# Weighing nanobody substitutions against Chlamydia GroES

A strand leucine offers its greasy side chain between polar and charged neighbours on the target, the co-chaperonin GroES of Chlamydia trachomatis serovar A. The binder modelled against this surface is a nanobody (VHH) of 121 residues.

Target sequence: MSDQATTLKIKPLGDRILVKREEEASTARGGIILPDTAKKKQDRAEVLALGTGKKDDKGQQLPFEVQVGDIVLIDKYSGQELTVEGEEYVIVQMSEVIAVLQ

Starting binder: EVQLVESGGGVVQPGGSLRLSCAASGFTFDIDVMYWYRQAAGIERELIARILYSGRAYYVDSVKGRFTISRDNSENTMYLQMNSLRAEDTGLYYCAAYYNDPYYDGITKYWGQGTLVTVSS

Predicted structure:
Amino acid sequence: MSDQATTLKIKPLGDRILVKREEEASTARGGIILPDTAKKKQDRAEVLALGTGKKDDKGQQLPFEVQVGDIVLIDKYSGQELTVEGEEYVIVQMSEVIAVLQ
Amino acid sequence: EVQLVESGGGVVQPGGSLRLSCAASGFTFDIDVMYWYRQAAGIERELIARILYSGRAYYVDSVKGRFTISRDNSENTMYLQMNSLRAEDTGLYYCAAYYNDPYYDGITKYWGQGTLVTVSS
């Protein structure tokens, strides 16, 4: 039961979002399995969670420009990386999001 | 209890079709994104398709044009229509979902047990 689920207890603060970079396939062209250290970081990431938000000068909550499930383009080396049970995640600010891919 | 249960796997000839289902139960809130993964013998699980609550779908290149992911939010069920199946499509097919419970500050990724697809003559 517990092996069928992984819980990440992280709540991004402010205008931060939690994302997971898309990964290059484990199998290289030609059938050779790539180790994790040979895989390239991708510039696309999936939004997993939104932060608590920011307020404008009038105290009103600013909406996020992305939603959970969006694929976003971010700098390959942006954000604060973290690893949970061998899976890598990234916390980025909204200003570090370049685009939402359609 | 939260569960993802796959069904619809089986044995099919090359060029054939199968439709997989993934029933989600025990989730109190909407599931934002659901995924299909597959695992061939000796290979790590690989994502093949995902679908947002809105119905917007994404596919890896190897299945694009042959597989169609869909979901029925009223039944909390996801589907994978697999056409033009090839021997390389043989493997164990898993449903997965990320779930964000607003009462618990955490995101949980759930996996199903898998359904076997065998493409052979």
């Amino acid at each position: 039961m517990s092996d069928q689920a992984t819980t990440l207890k992280i709540k991004p603060l402010g205008d931060r979002i939690l994302v997971k970079r898309e990964e290059e396939a484990s199998t290289a062209r030609g059938g050779i399995i790539l180790p994790d250290t040979a895989k390239k970081k991708q510039d696309r990431a999936e939004v997993l969670a939104l932060g608590t938000g920011k307020k404008d000068d009038k105290g009103q909550q600013l909406p996020f420009e992305v939603q959970v499930g969006d694929i976003v383009l971010i700098d390959k080396y942006s954000g604060q990386e973290l690893t949970v049970e061998g899976e890598e995640y990234v916390i980025v600010q909204m200003s570090e999001v370049i685009a939402v891919l359609q | 209890e939260v569960q993802l249960v796959e069904s619809g796997g089986g044995v099919v000839q090359p060029g054939g079709s199968l439709r997989l289902s993934c029933a989600a139960s025990g989730f109190t809130f909407d599931i934002d994104v659901m995924y299909w993964y597959r695992q061939a013998a000796g290979i790590e699980r690989e994502l093949i398709a995902r679908i947002l609550y809105s119905g917007r779908a994404y596919y890896v290149d190897s299945v694009k044009g042959r597989f169609t992911i869909s979901r029925d939010n009223s039944e909390n069920t996801m589907y994978l229509q697999m056409n033009s199946l090839r021997a390389e499509d043989t493997g164990l097919y898993y449903c997965a979902a990320y779930y964000n419970d607003p009462y618990y500050d955490g995101i949980t990724k759930y996996w199903g047990q898998g359904t076997l697809v065998t493409v052979s003559s």

All structures and binding effects described here come from computation rather than measurement. Numbering runs sequentially along each chain, without an antibody scheme. Each variant is built from, and compared with, the incumbent: the best design so far.

## 1. D32S and V33I

Could D32S and V33I in CDR1 give the binder a tighter hold?

Prediction: No, a looser hold. In the incumbent, binder Asp32 rests against target Val68, while binder Val33 grazes target Glu46 and Gly69. The variant has no reliable pose, and neither substitution can be blamed alone.

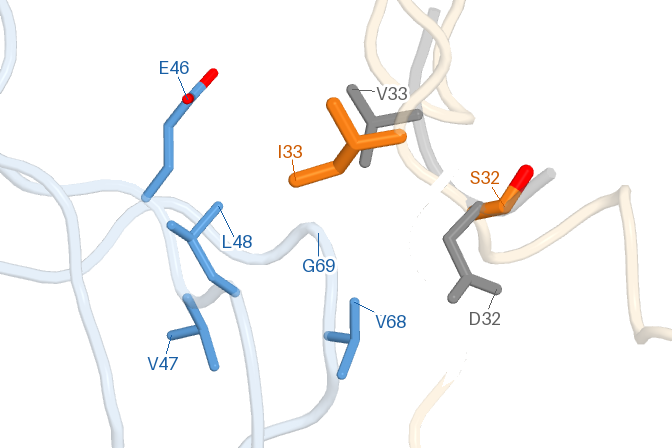
V33I and D32S near target Glu46, Val68 and Gly69, with old side chains gray, new ones orange and target residues blue. These views use one predicted model apiece and draw its polar contacts as dashes; the text goes by what most predictions agree on, which may be fewer bonds.

## 2. R56K

Suppose R56K enters CDR2. What happens to binding?

Prediction: Probably little change. Binder Arg56 forms a salt bridge with target Asp70, whereas the lysine only brushes target Leu101 and Gln102. Keeping the positive charge may cushion that loss. The start remains the incumbent.

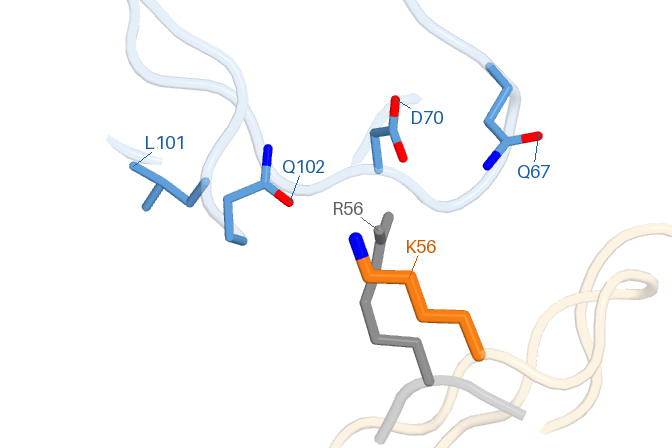
R56K beside target Asp70, Leu101 and Gln102.

## 3. D32N, Y99Q, N100M and D105Y

Is D32N in CDR1, with Y99Q, N100M and D105Y in CDR3, worth trying?

Prediction: Probably not; binding is expected to fall. Binder Asp105 pairs with target Lys11, a salt bridge tyrosine cannot make. Binder Asp32 touches target Val68, while the binder's Tyr99 and Asn100 make little contact. Without a dependable pose, the cause stays open.

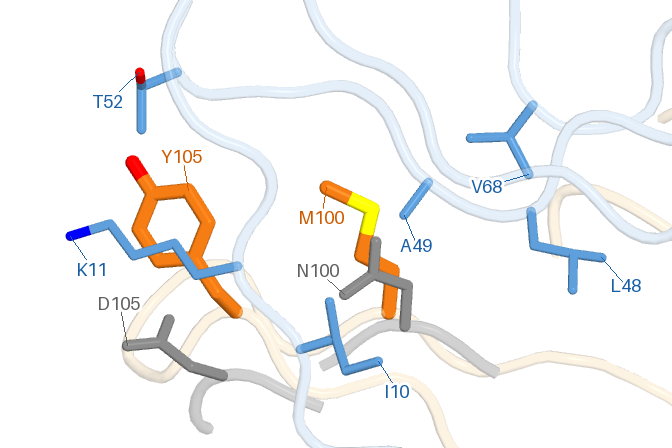
D105Y and N100M near target Lys11, Leu48 and Ala49.

## 4. R56K and Y98L

Is it true that R56K with Y98L in CDR3 leaves binding unaffected?

Prediction: No, modelled binding rises, and this becomes the incumbent. Binder Leu98 lies against target Leu48, as the tyrosine does. Binder Lys56 bridges to target Asp70 and hydrogen-bonds to the target's Leu101 backbone. Nearby, binder Leu52 gains contact with target Gln67 and Asp70, and binder Tyr58 bonds to that aspartate.

Since R56K alone changes little, Y98L appears to matter, by itself or with the lysine. A smaller hydrophobic side chain may let CDR2 settle closer.

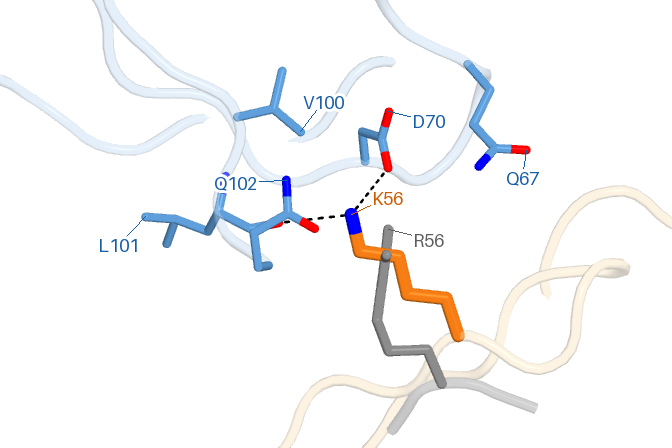
R56K with target Gln67, Asp70 and Leu101.

## 5. T108Q

Could T108Q in CDR3 tighten the binder's grip?

Prediction: No, a much looser grip. Binder Thr108 hydrogen-bonds to target Thr7, within a stretch where the two backbones pair. The variant cannot be placed confidently. Threonine's short, branched side chain suits strands, and glutamine may be too long and flexible to replace it.

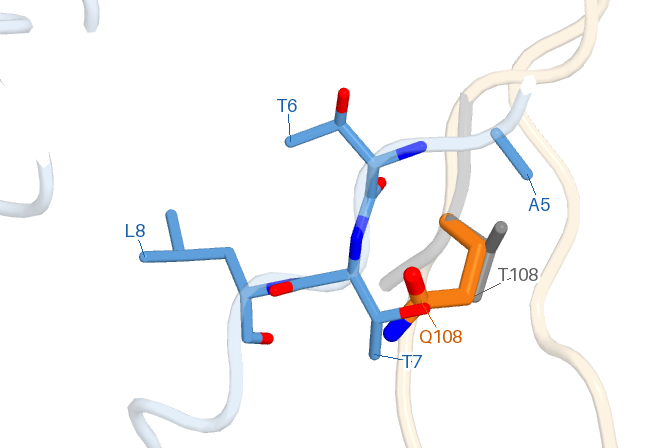
T108Q laid onto the earlier design's pose, beside target Thr6, Thr7 and Leu8.

## 6. R50S, K56F, Y58H and T108V

Suppose CDR2 takes R50S, K56F and Y58H, and CDR3 takes T108V. How does binding respond?

Prediction: It probably weakens greatly. Binder Arg50 forms salt bridges with target Glu22 and Glu46, and binder Lys56 and Tyr58 engage target Asp70. The substitutions remove both positive charges, the tyrosine ring and the hydroxyl facing target Thr7. Any of these losses could matter, and no trustworthy pose emerges.

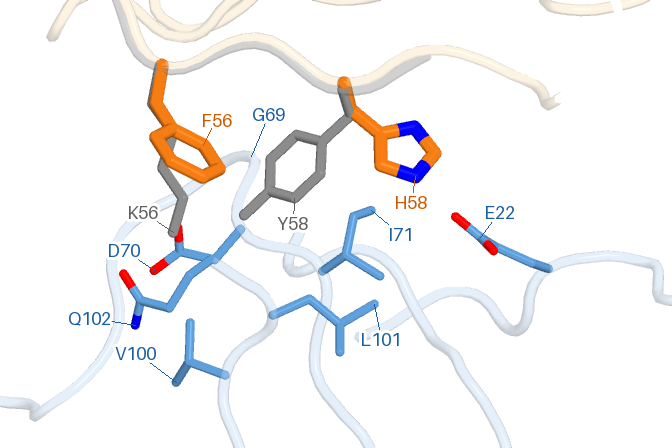
Y58H and K56F laid onto the earlier design's pose, near target Asp70, Ile71 and Leu101.

## 7. D32N, R50K, D105Y and I107T

Are D32N, R50K, D105Y and I107T, spread across the three CDRs, worth making?

Prediction: Probably, yes. A gain in binding is expected, and all four pass into the incumbent. Binder Lys50 keeps the salt bridge to target Glu46, loses the one to Glu22 and bonds to the target's Gly69 backbone. Binder Tyr105 leans on target Lys11 in place of a charge pair.

Binder Thr107 retains the backbone bond to target Leu8, with packing shifted from target Ala49 to Leu48, and binder Asn32 still meets target Val68. The credit cannot be assigned to any one substitution.

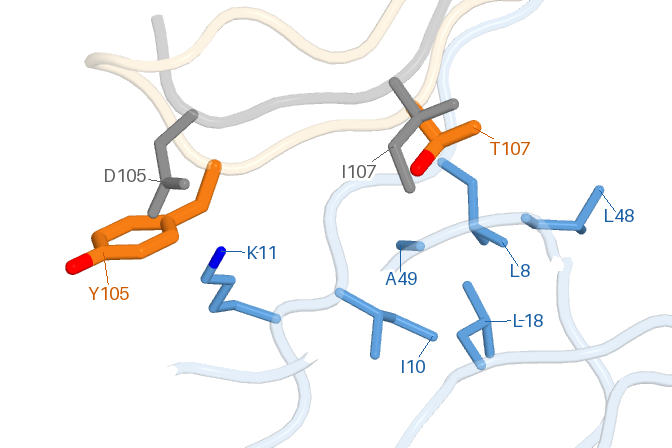
I107T and D105Y near target Leu8, Lys11 and Leu48.

## 8. F29E, L52I, L98R and T107S

Is binding indifferent to F29E, L52I, L98R and T107S together?

Prediction: No, modelled binding drops sharply. Binder Leu52 spans target Gln67 through Asp70, and binder Leu98 and Thr107 both touch target Leu48. Binder Phe29, in CDR1, has no steady target contact. The variant's placement is uncertain; disturbed packing or a destabilized CDR1 could be responsible.

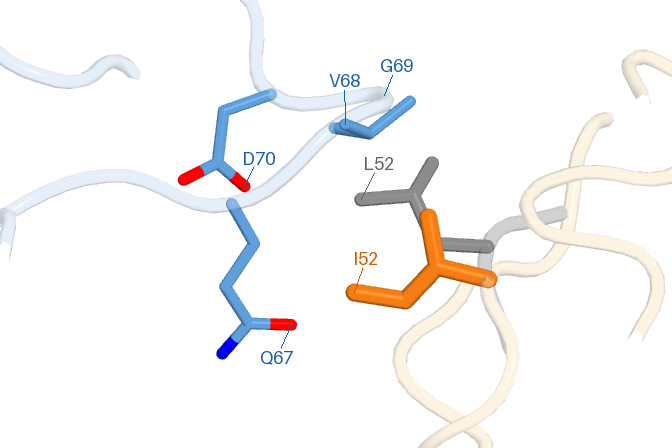
L52I beside target Gln67, Val68, Gly69 and Asp70.

## 9. K109S

Could K109S in CDR3 secure a firmer hold?

Prediction: No, a far weaker hold. Binder Ser109 keeps the backbone bond to target Thr6, and binder Tyr104 gains contact with target Lys9. Binder Leu52 and Lys56 lose their packing against target Asp70 and Gln102, respectively. These modest shifts do not readily explain so large a decline.

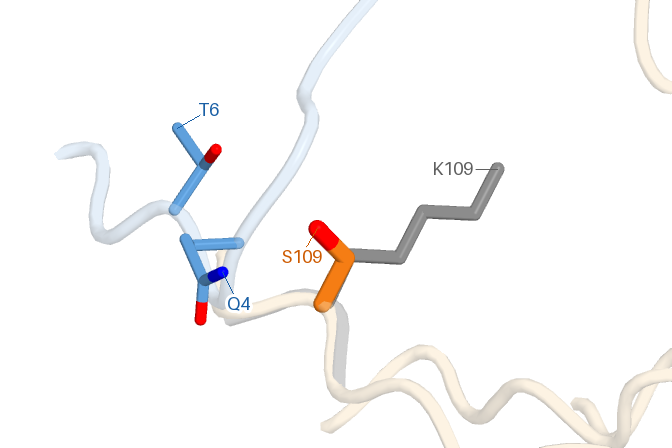
K109S beside target Gln4 and Thr6.

## 10. L52F and Y58F

Suppose L52F and Y58F are introduced into CDR2. What becomes of binding?

Prediction: It likely weakens severely. Binder Phe52 reaches target Gln67 and Gly69 but no longer Val68 or Asp70. Binder Tyr58 hydrogen-bonds to target Asp70 and the Ile71 and Leu101 backbones; phenylalanine, lacking the hydroxyl, simply rests against target Gln102.

Binder Tyr35, Lys50 and Ser54 also lose contacts, although CDR3 gains some. Together, the substitutions seem to unseat CDR2.

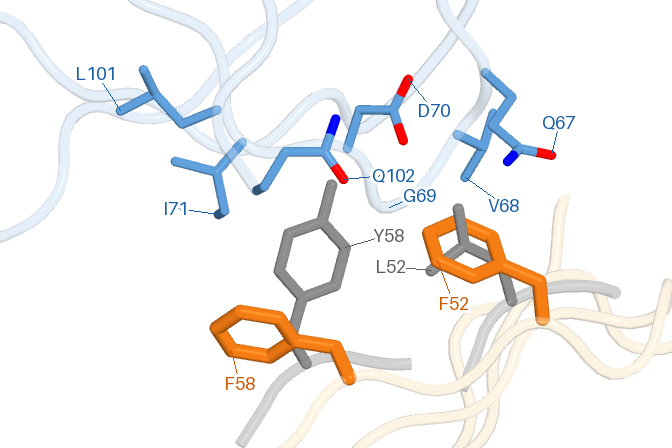
L52F and Y58F near target Gln67, Gly69, Asp70 and Gln102.

## 11. L52T, K56R, Y105L and T108S

Would L52T and K56R in CDR2, with Y105L and T108S in CDR3, be worthwhile?

Prediction: Probably not; binding is expected to fall steeply. No convincing pose is found. Smaller side chains at binder positions 52 and 108 may cover less of the target's Gln67–Asp70 stretch and Thr7. The other substitutions alter the partners of target Asp70 and Lys11, so the effects are inseparable.

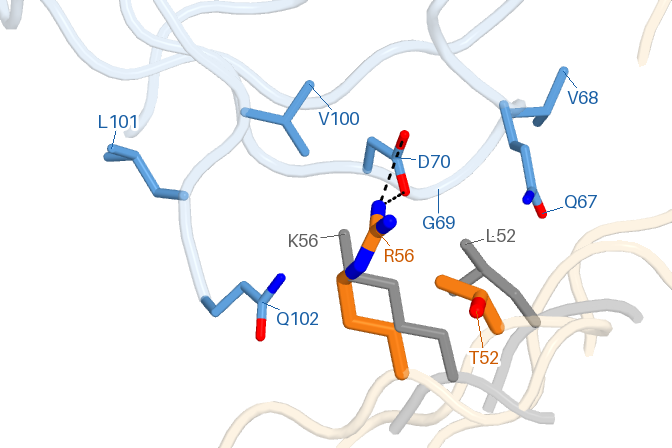
K56R and L52T near target Gln67, Asp70 and Leu101.

## 12. L52Y

Is it true that L52Y alone makes no difference to binding?

Prediction: No, computed binding drops greatly. Binder Leu52 fits against target Gln67, Val68, Gly69 and Asp70, while the tyrosine variant has no dependable placement. A large, rigid ring probably fits this surface poorly, consistent with the earlier variant carrying L52F.

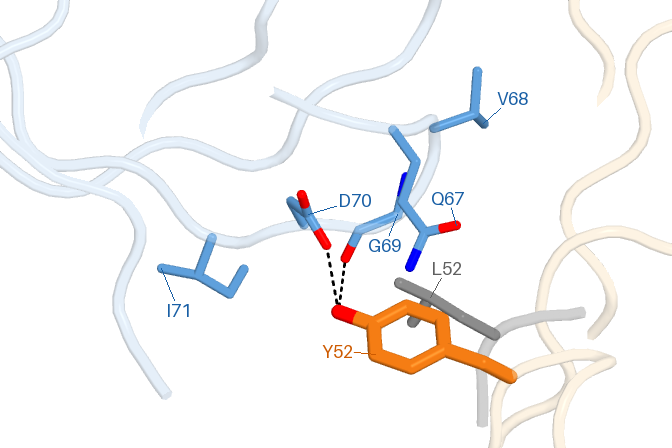
L52Y beside target Gln67 through Ile71.

## 13. N32D

Could N32D, restoring the starting CDR1 residue, give a tighter hold?

Prediction: Yes, a tighter hold, making this the incumbent. Both side chains lie against target Val68, so the contacts do not explain the gain. They are nearly the same shape, which suggests an effect of charge. Variant 7 may have improved despite D32N.

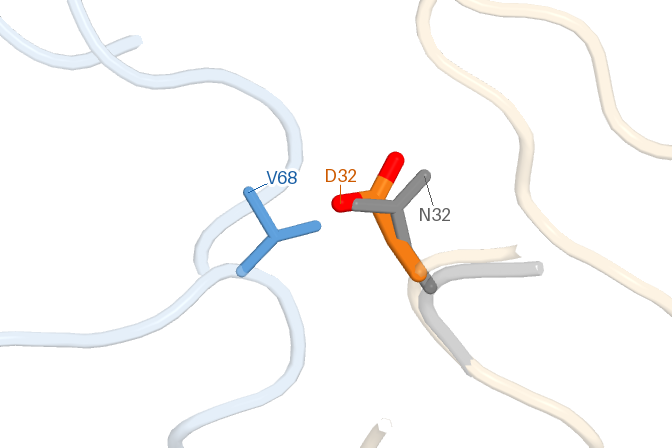
N32D beside target Val68.

## 14. K50R and T107Y

Suppose the binder acquires K50R in CDR2 and T107Y in CDR3. What happens to binding?

Prediction: It probably weakens. Binder Arg50 keeps the lysine's contacts. Binder Tyr107 keeps the threonine's, adds packing with target Leu8, Leu18 and Tyr89, and hydrogen-bonds to the last. Binder Leu98 and Gly106 gain contacts too, but binder Thr108 loses packing against target Thr7. The ring might strain the paired strands; added contacts need not improve a design.

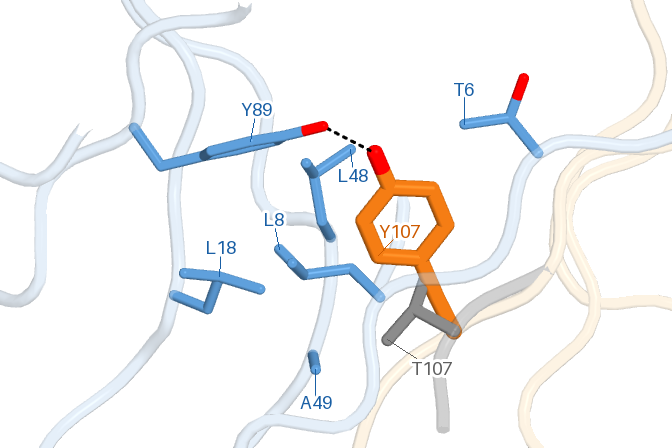
T107Y among target Leu8, Leu18, Leu48 and Tyr89.

## 15. L52V, S54T, K56L and Y58R

Is reworking CDR2 with L52V, S54T, K56L and Y58R worth it?

Prediction: Probably not; weaker binding is expected. Binder Thr54 preserves the hydrogen bond to target Gln67, but binder positions 52, 56 and 58 all lose touch with target Asp70. Binder Arg58 also approaches the like charge of target Arg44. Lost contacts and repulsion may both contribute.

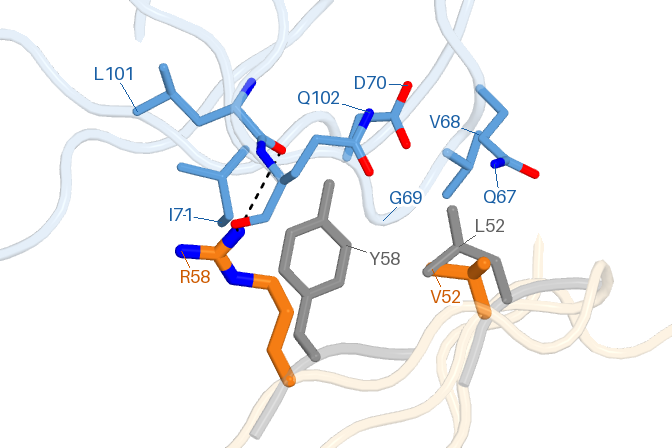
Y58R and L52V near target Gln67, Asp70, Ile71 and Leu101.

## 16. L98R and Y105G

Do L98R and Y105G in CDR3 leave binding as it is?

Prediction: No, modelled binding falls a long way. Binder Arg98 still meets target Leu48, but puts a charge beside a hydrophobic residue, and binder Leu52 loses target Val68. Binder position 105 only skims the target before and after, though glycine may loosen the loop. Either substitution could be responsible.

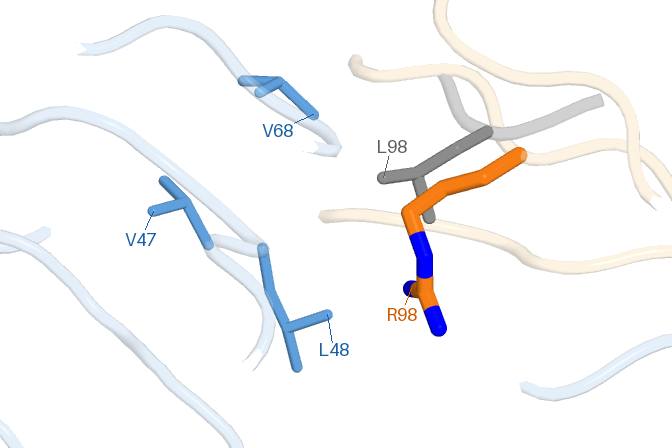
L98R beside target Val47, Leu48 and Val68.

## What this target wants

The best design is variant 13, predicted to bind far better than the start. It carries R50K, R56K, Y98L, D105Y and I107T.

Final binder: EVQLVESGGGVVQPGGSLRLSCAASGFTFDIDVMYWYRQAAGIERELIAKILYSGKAYYVDSVKGRFTISRDNSENTMYLQMNSLRAEDTGLYYCAALYNDPYYYGTTKYWGQGTLVTVSS

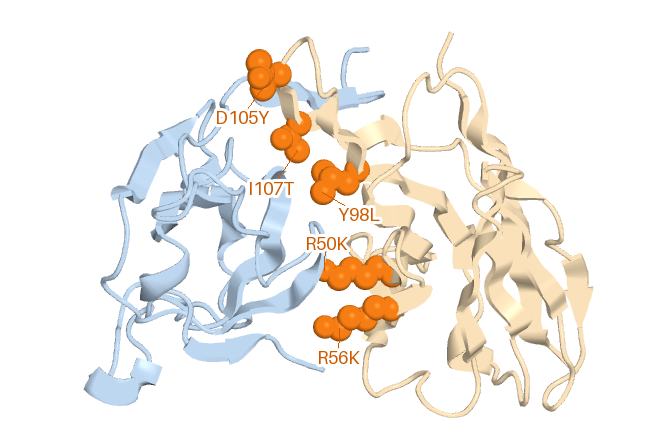
The whole final complex, with the target pale blue, the binder pale orange and side chains that differ from the start as orange spheres.

The predictions favor a binder strand whose residues 107, 109 and 111 pair with the backbones of target Leu8, Thr6 and Gln4. Side chains still matter there: the binder fares much better with Thr108 than glutamine, and with Lys109 than serine. Against target Leu48, the favored binder residues are the modestly sized, uncharged Leu98 and Thr107.

In CDR2, the models favor Lys50 facing target Glu46, Lys56 and the hydrogen-bonding Tyr58 facing target Asp70, and Leu52 fitted along target Gln67 through Asp70. In CDR1, Tyr35 bonds to target Glu46, and aspartate is preferred to asparagine at position 32.

The predictions argue against an aromatic ring at binder position 52. With less certainty, because these substitutions come in groups, they also discourage arginine at 98, a bulky residue at 107, and stripping away the polar partners of target Asp70.